Shaping a nanobody against a Bradyrhizobium PepSY domain

We start with a nanobody of 126 residues, set against a PepSY domain-containing protein from Bradyrhizobium. All structures and binding effects here are computer predictions, not laboratory measurements.

The target: MNPHALIHKLAAFKGWQLIKAIDDIKSIVEPLGYSVNVTGGLVNVGSIDNEPTRLNVRIDADSIIKSFSIG

The starting nanobody, numbered sequentially along its chain: QVQLQESGGGLVQAGGSLRLSCAASGNINNINTMGWYRQAPGKERELVASINKDGGTNYADSVKGRFTISRDNAKNTVYLQMNSLKPEDTAVYYCAALVIEYTGGYRPSNTVRVYWGQGTQVTVSS

Here is the predicted structure of the unmutated complex.
Amino acid sequence: MNPHALIHKLAAFKGWQLIKAIDDIKSIVEPLGYSVNVTGGLVNVGSIDNEPTRLNVRIDADSIIKSFSIG
Amino acid sequence: QVQLQESGGGLVQAGGSLRLSCAASGNINNINTMGWYRQAPGKERELVASINKDGGTNYADSVKGRFTISRDNAKNTVYLQMNSLKPEDTAVYYCAALVIEYTGGYRPSNTVRVYWGQGTQVTVSS
Repeated sequence: MNPHALIHKLAAFKGWQLIKAIDDIKSIVEPLGYSVNVTGGLVNVGSIDNEPTRLNVRIDADSIIKSFSIG
Repeated sequence: QVQLQESGGGLVQAGGSLRLSCAASGNINNINTMGWYRQAPGKERELVASINKDGGTNYADSVKGRFTISRDNAKNTVYLQMNSLKPEDTAVYYCAALVIEYTGGYRPSNTVRVYWGQGTQVTVSS
């Protein structure tokens, strides 16, 4: 449950197409109690909350993974 | 749920053309991006072309100028026009749809899922 260690592990997926990576990401984080949320690109980021077990996967308009955050 | 049905694969001589189709059905309003991926024997599945909900397209460098992705919104179908085919284009071609559902309400998260078609074989002979 170390969020920094989790984000470091997920850094290997930066630059991947989300379509190729999403099932692998879910397999890593969902057993640890995280949900997966997508932000950026054509996805409206309207969140006004901070969820400590929400993994945010930021993508660009081509659905390429740019970064990860927890909140 | 989204279902994807590919068609249009087959055997073609080098320099020839094929047009692949991928018809989407089900809850298609939440599709963010559709695309074509391919997998040759012994290789990883790779992006060929994608089209997002704004109509923006992306292509692998190896197919630029030869392949064109397009969409018919009335039929919920994307097409891949493949021209100037080369033996290295030989692969199973998969349609994929990235679905993002905004849950809304008090906790405004989304859910993300990928749906894949069954694949269609394209074989380019020399």

The nanobody's long CDR3 loop covers a hydrophobic patch formed by the target's helical Leu18, Ile19 and Ile22 and strand residues Val36 and Val38. CDR2 meets target Leu42 and Ala61, while the framework lies against Gln17, Ile19 and Lys20. Throughout, the mutated residues are the nanobody's, and the partners they touch are the target's.

Round one puts isoleucine in place of Asn32, tryptophan in place of Ser109 and glutamate in place of Asn110. Asn32 grazes the target, Ser109 hydrogen-bonds to Arg54, and Asn110 to Asn37 and Val38. Predicted affinity is far lower, and no reliable pose emerges. Larger side chains may disrupt CDR3's fit along the strand.

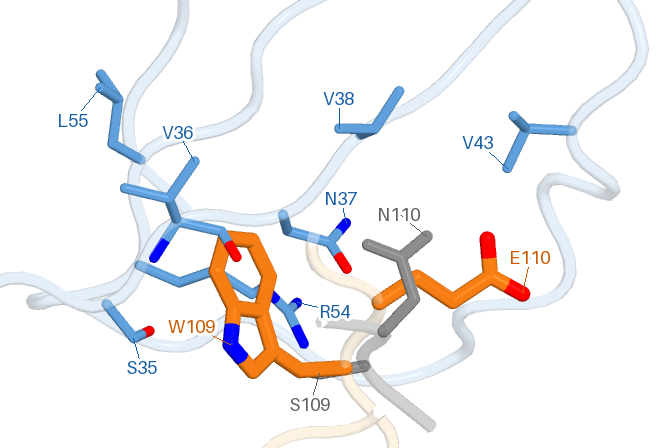
Glu110 and Trp109 overlaid on the earlier pose near target Asn37, Val38 and Arg54, with old side chains gray, new ones orange and the target blue. Only one of the repeated predictions is pictured each time, with dashes for its possible hydrogen bonds; the text follows the consensus of the predictions, so the two can differ.

Round two tries asparagine in place of Asp54, phenylalanine in place of Leu98 and asparagine in place of Ser109. These touch Leu42, the Leu18 and Ile19 pair, and Arg54, respectively. The calculation strongly disfavors the set and leaves its placement uncertain. An aromatic ring may crowd the helix.

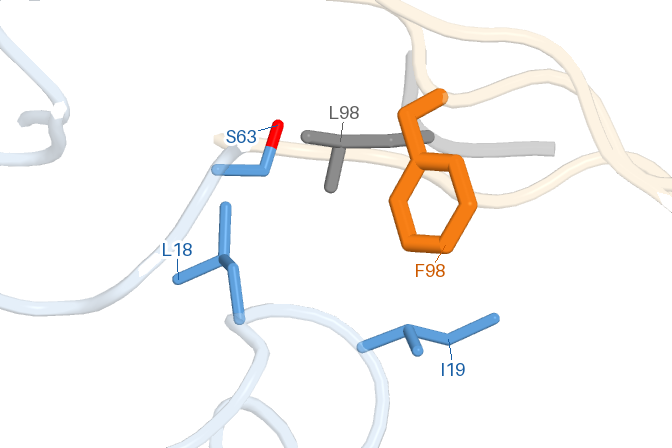
Phenylalanine in place of Leu98, near target Leu18 and Ile19.

Round three has arginine in place of Tyr106, which makes no lasting contact, and threonine in place of Val114, which rests on Ile19 and Ile22. The pair is predicted to boost binding and becomes the best design so far. Threonine resembles valine in shape, but its hydroxyl hydrogen-bonds to Asp23. The framework loses its salt bridge to Lys20 while gaining a hydrogen bond to Ile19's backbone. Arg106 makes no steady contact either, so threonine is the likelier, though unproven, contributor.

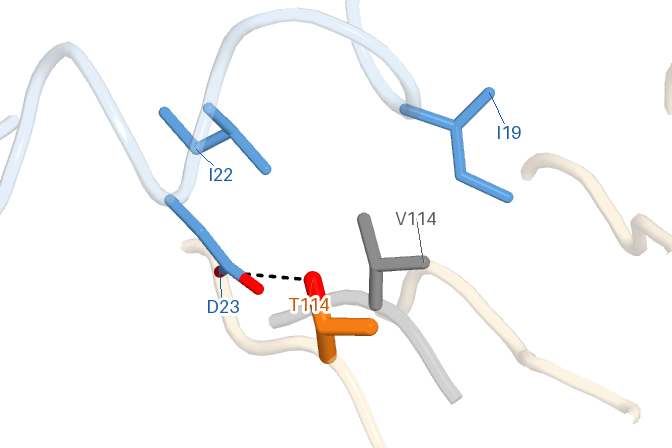
Threonine in place of Val114, near target Ile19, Ile22 and Asp23.

Round four brings threonine in place of Asn52, glycine in place of Tyr102 and proline in place of Arg107. Asn52 bonds to Asp62's backbone, Tyr102 leans on Asn44, and Arg107 forms salt bridges with Asp49 and Glu51. The result is inferior by the score. Thr52 only skims the target, Gly102 loses contact, and Pro107 touches Asp49 without a balancing charge. Any of these losses could matter.

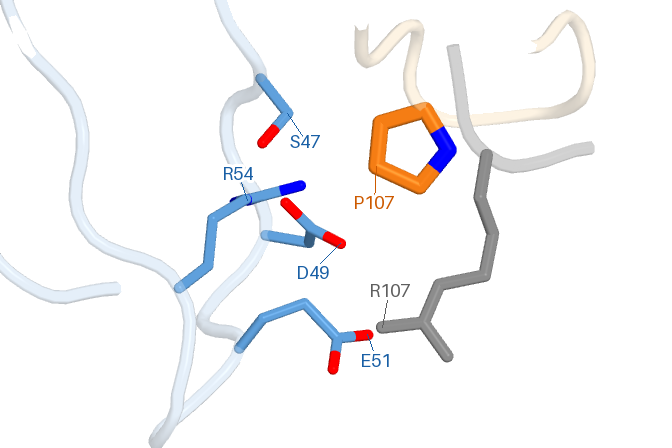
Proline in place of Arg107, near target Asp49 and Glu51.

In round five we have histidine in place of Met34, which brushes Ile19, and leucine in place of Val112, which nestles against Ile22, Val36 and Val38 while its backbone bonds to Lys26. This is predicted to diminish binding sharply, with no dependable pose. Leucine may overfill the site, or histidine may disturb the nanobody's core, where position 34 usually points.

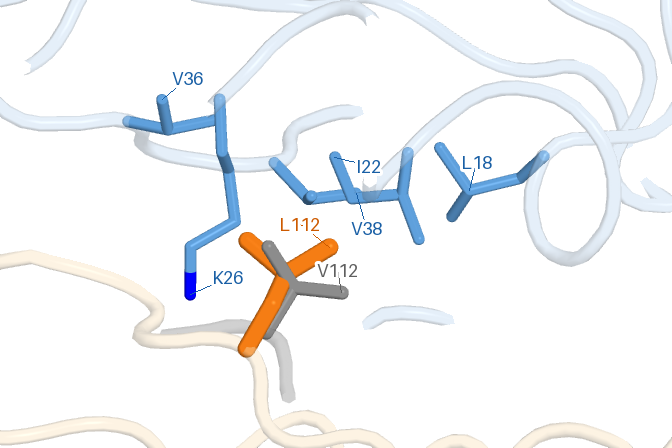
Leucine in place of Val112, near target Ile22, Val36 and Val38.

Round six places arginine, methionine and leucine in place of Asn52, Val112 and Thr114, whose partners are Asp62's backbone, the hydrophobic patch and Asp23. Predicted affinity falls steeply, and the docking is unresolved. Leucine cannot keep threonine's hydrogen bond, and the longer side chains may not fit.

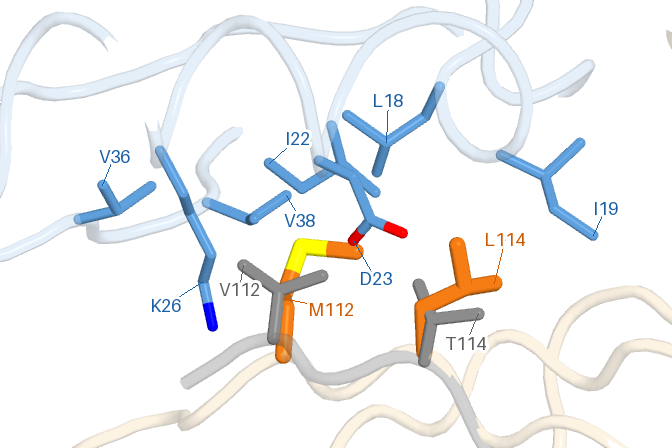
Met112 and Leu114 overlaid on the earlier pose near target Ile22, Asp23 and Val38.

Round seven takes glycine in place of Pro108, which lies on Gly46 and bonds backbone to backbone with Ser47, and glutamine in place of Val112 on the hydrophobic patch. The calculation heavily disfavors this pair and offers no firm pose. Burying a polar amide among hydrophobic residues is plausibly costly.

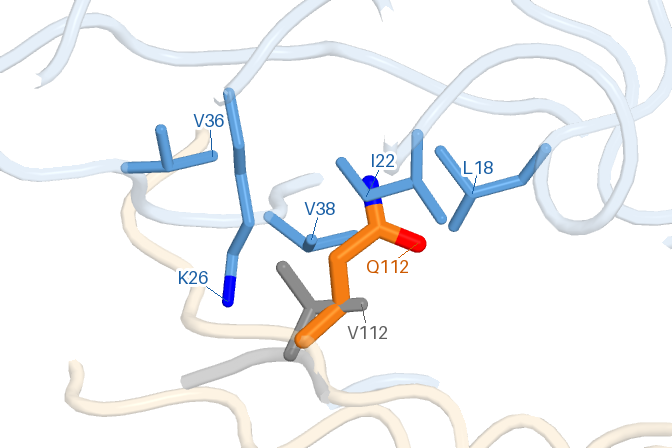
Gln112 overlaid on the earlier pose near target Ile22, Val36 and Val38.

Round eight uses lysine in place of Asn58, which touches Gln17, and leucine in place of Ile100, which touches Val38 and Val43. The variant is far inferior by the score. With no trustworthy pose, we cannot separate the added charge from the altered branching.

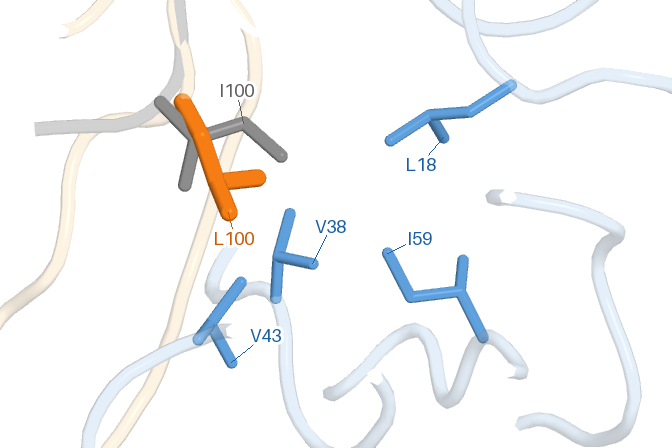
Leu100 overlaid on the earlier pose near target Val38 and Val43.

Round nine stays in CDR2, with lysine in place of Asn52, bonded to Asp62's backbone, and leucine in place of Asn58, beside Gln17. Predicted affinity is much lower. Yet Lys52 forms a salt bridge with Asp62 and bonds to Ala61's backbone, and Leu58 still meets Gln17. Although the nanobody's Leu98 slips off Ile22, the contacts hardly explain so large a drop.

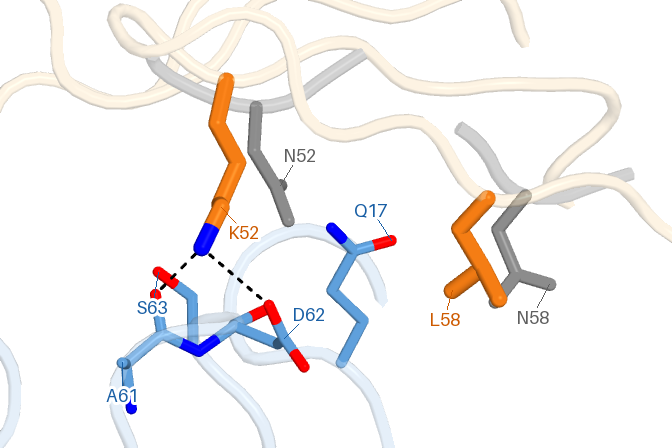
Lysine and leucine in place of Asn52 and Asn58, near target Gln17, Ala61 and Asp62.

Round ten sets serine in place of Asn58, next to Gln17, and aspartate in place of Asn110, which hydrogen-bonds to Asn37, Val38 and Asn44. These mutations are predicted to diminish binding greatly, and no convincing pose appears. Aspartate lacks the side-chain NH₂ that can donate to backbone carbonyls, a possible cause.

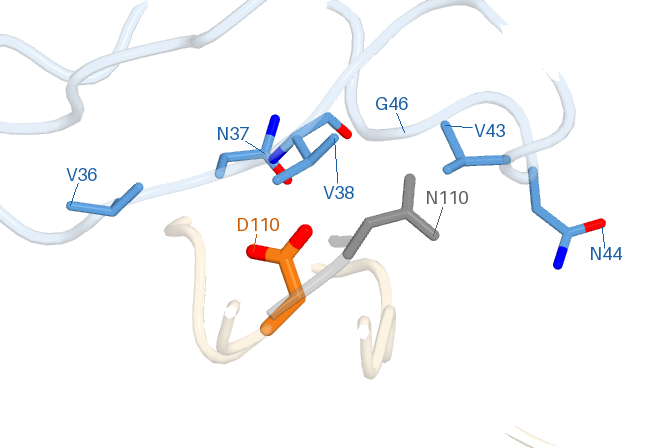
Asp110 overlaid on the earlier pose near target Asn37, Val38 and Asn44.

Round eleven puts leucine in place of both Ile100, against Val38 and Val43, and Pro108, against Gly46 and Ser47. The design is strongly disfavored by the calculation. Leu100 keeps its partners, but Leu108 loses the Ser47 bond, the pose shifts, and the nanobody's Arg107 parts from Glu51. Bulk at 108 may displace the loop.

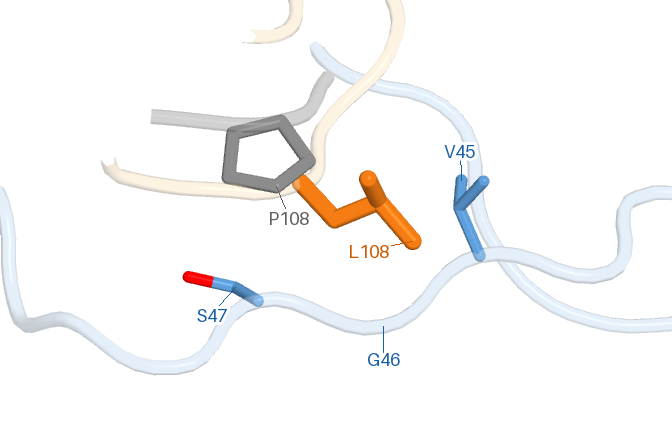
Leucine in place of Pro108, near target Gly46 and Ser47.

Round twelve has tryptophan in place of both Ala96, which grazes Ile19, and Tyr102, which meets Asn44, plus valine in place of Pro108, beside Ser47. By the score it is much inferior, and its position is undetermined. The large indole rings may lack room.

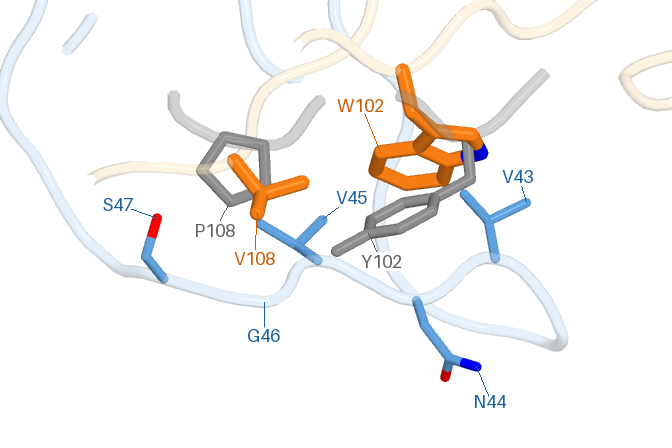
Valine and tryptophan in place of Pro108 and Tyr102, near target Asn44, Gly46 and Ser47.

Round thirteen brings lysine in place of Asn32, now bonded to Ser63, aspartate in place of Gly35, near Ile19, and phenylalanine in place of Tyr102, on Asn44. Predicted affinity drops a long way, without a credible pose. A charge near hydrophobic Ile19 is one suspect, the loss of Asn32 another.

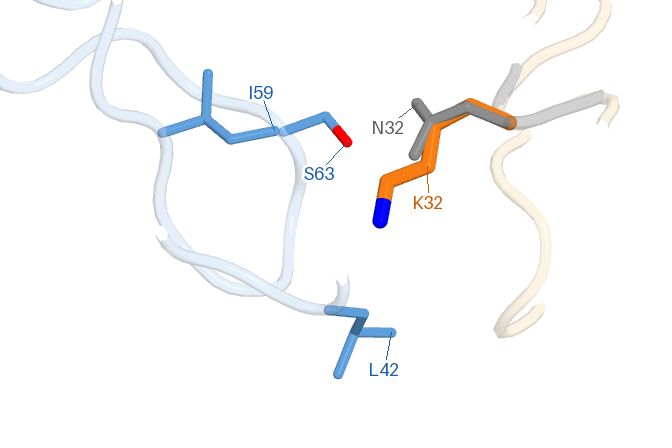
Lys32 overlaid on the earlier pose near target Leu42 and Ser63.

Round fourteen tries glutamine in place of Ala96, at the edge of Ile19, and tyrosine in place of Asn110, bonded along the strand at Val38. The calculation disfavors it by a wide margin and settles on no pose. Tyrosine probably cannot reproduce the compact amide's hydrogen bonds.

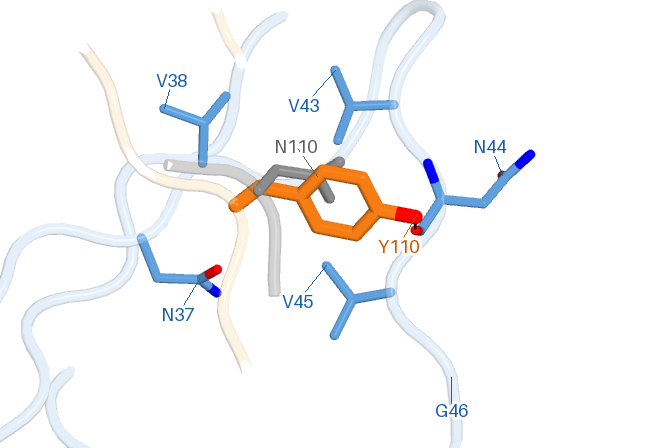
Tyrosine in place of Asn110, near target Asn37, Val38 and Asn44.

Round fifteen combines glycine in place of Asp54, serine in place of Gly56 and glycine in place of Pro108. Asp54 now only skims Leu42 and Ala61, Gly56 has no steady partner, and Pro108 holds Gly46 and Ser47. Predicted affinity is higher, making this the best design so far. Ser56 hydrogen-bonds to Asp62, and the nanobody's Asn52 now bonds to Ala61's backbone and Ser63, while Gly108 makes only light contact. A better-seated CDR2 may outweigh the lost CDR3 contacts, though no mutation is isolated. Glycine's acceptance here also points to Gln112 as the trouble in round seven.

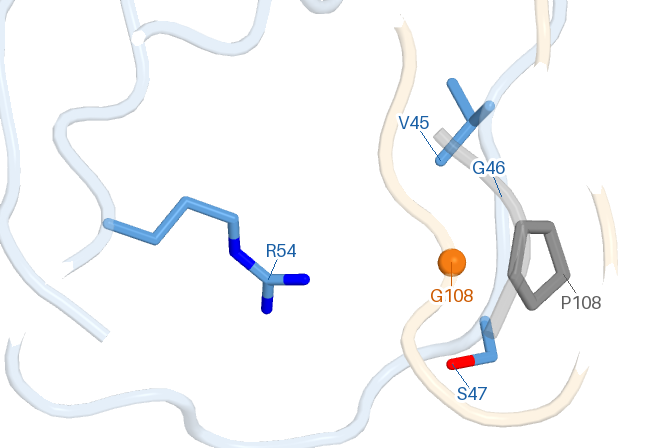
Glycine in place of Pro108, near target Gly46, Ser47 and Arg54.

Round sixteen puts glycine in place of Asn32, bonded to Ser63, and aspartate in place of Asn110, bonded to Asn37 and Val38. The pair is predicted to diminish binding severely, leaving the pose in doubt. Every replacement of Asn110 has accompanied a large loss, suggesting that its amide matters.

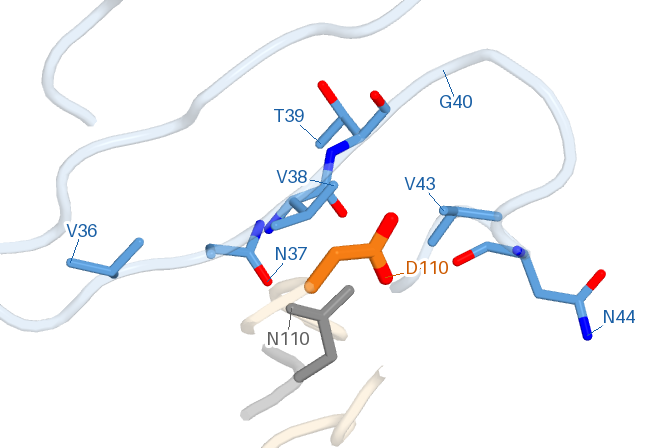
Asp110 overlaid on the earlier pose near target Asn37 and Val38.

Round seventeen has threonine in place of Ile28, which lacks a steady contact, aspartate in place of Tyr102, now on Gly46, and glycine in place of Val112, on the hydrophobic patch. It is far inferior by the score. Thr28 remains unengaged and Asp102 only brushes the target. Gly112 keeps the backbone bond to Lys26 but loses the packing, and the nanobody's Leu98 leaves Ile22, so an unfilled patch is a likely cause.

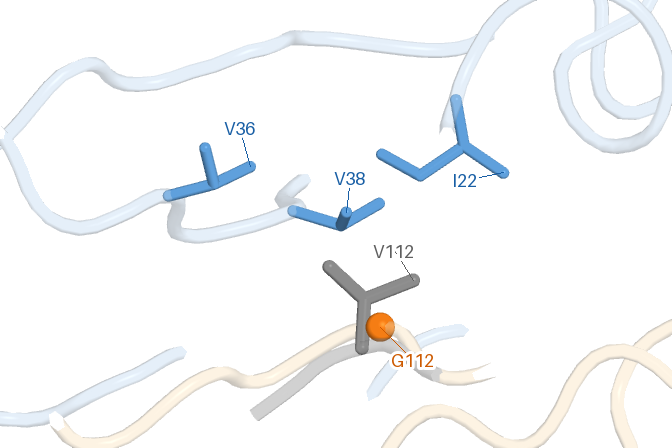
Glycine in place of Val112, near target Ile22, Val36 and Val38.

The best design overall comes from round fifteen and carries Gly54, Ser56, Arg106, Gly108 and Thr114. Its predicted affinity is far higher than at the start, and its interface is modelled with confidence.

Its sequence: QVQLQESGGGLVQAGGSLRLSCAASGNINNINTMGWYRQAPGKERELVASINKGGSTNYADSVKGRFTISRDNAKNTVYLQMNSLKPEDTAVYYCAALVIEYTGGRRGSNTVRTYWGQGTQVTVSS

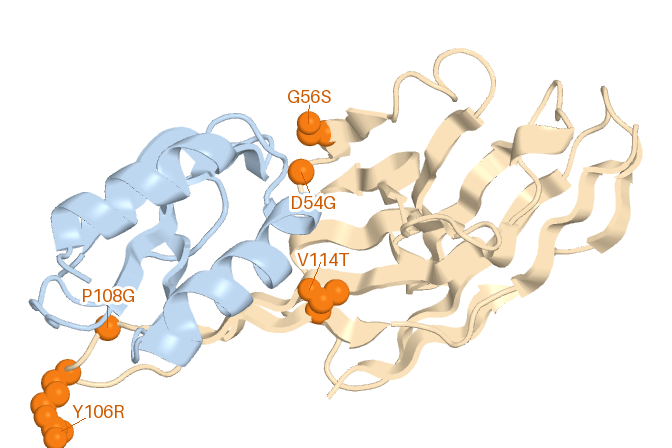
The final complex, target pale blue and nanobody pale orange, with side chains that differ from the start as orange spheres.

So what does this target want? The predictions favor medium-sized aliphatic side chains at the center: the nanobody's Leu98 on target Leu18, Ile19 and Ile22, Ile100 on Val38 and Val43, and Val112 on Ile22, Val36 and Val38. Around them, they favor small, neutral hydrogen-bonding groups: Asn110 along the target strand at Val38, Ser109 toward Arg54, Thr114 toward Asp23, Ser56 toward Asp62, and Asn32 and Asn52 toward Ser63.

They disfavor variants that enlarge, shrink or add polarity at nanobody position 112, replace Asn110, or add bulk at 96, 108 or 109. Because mutations always came in groups, these preferences are inferences, and a new salt bridge alone is no guarantee of higher predicted affinity.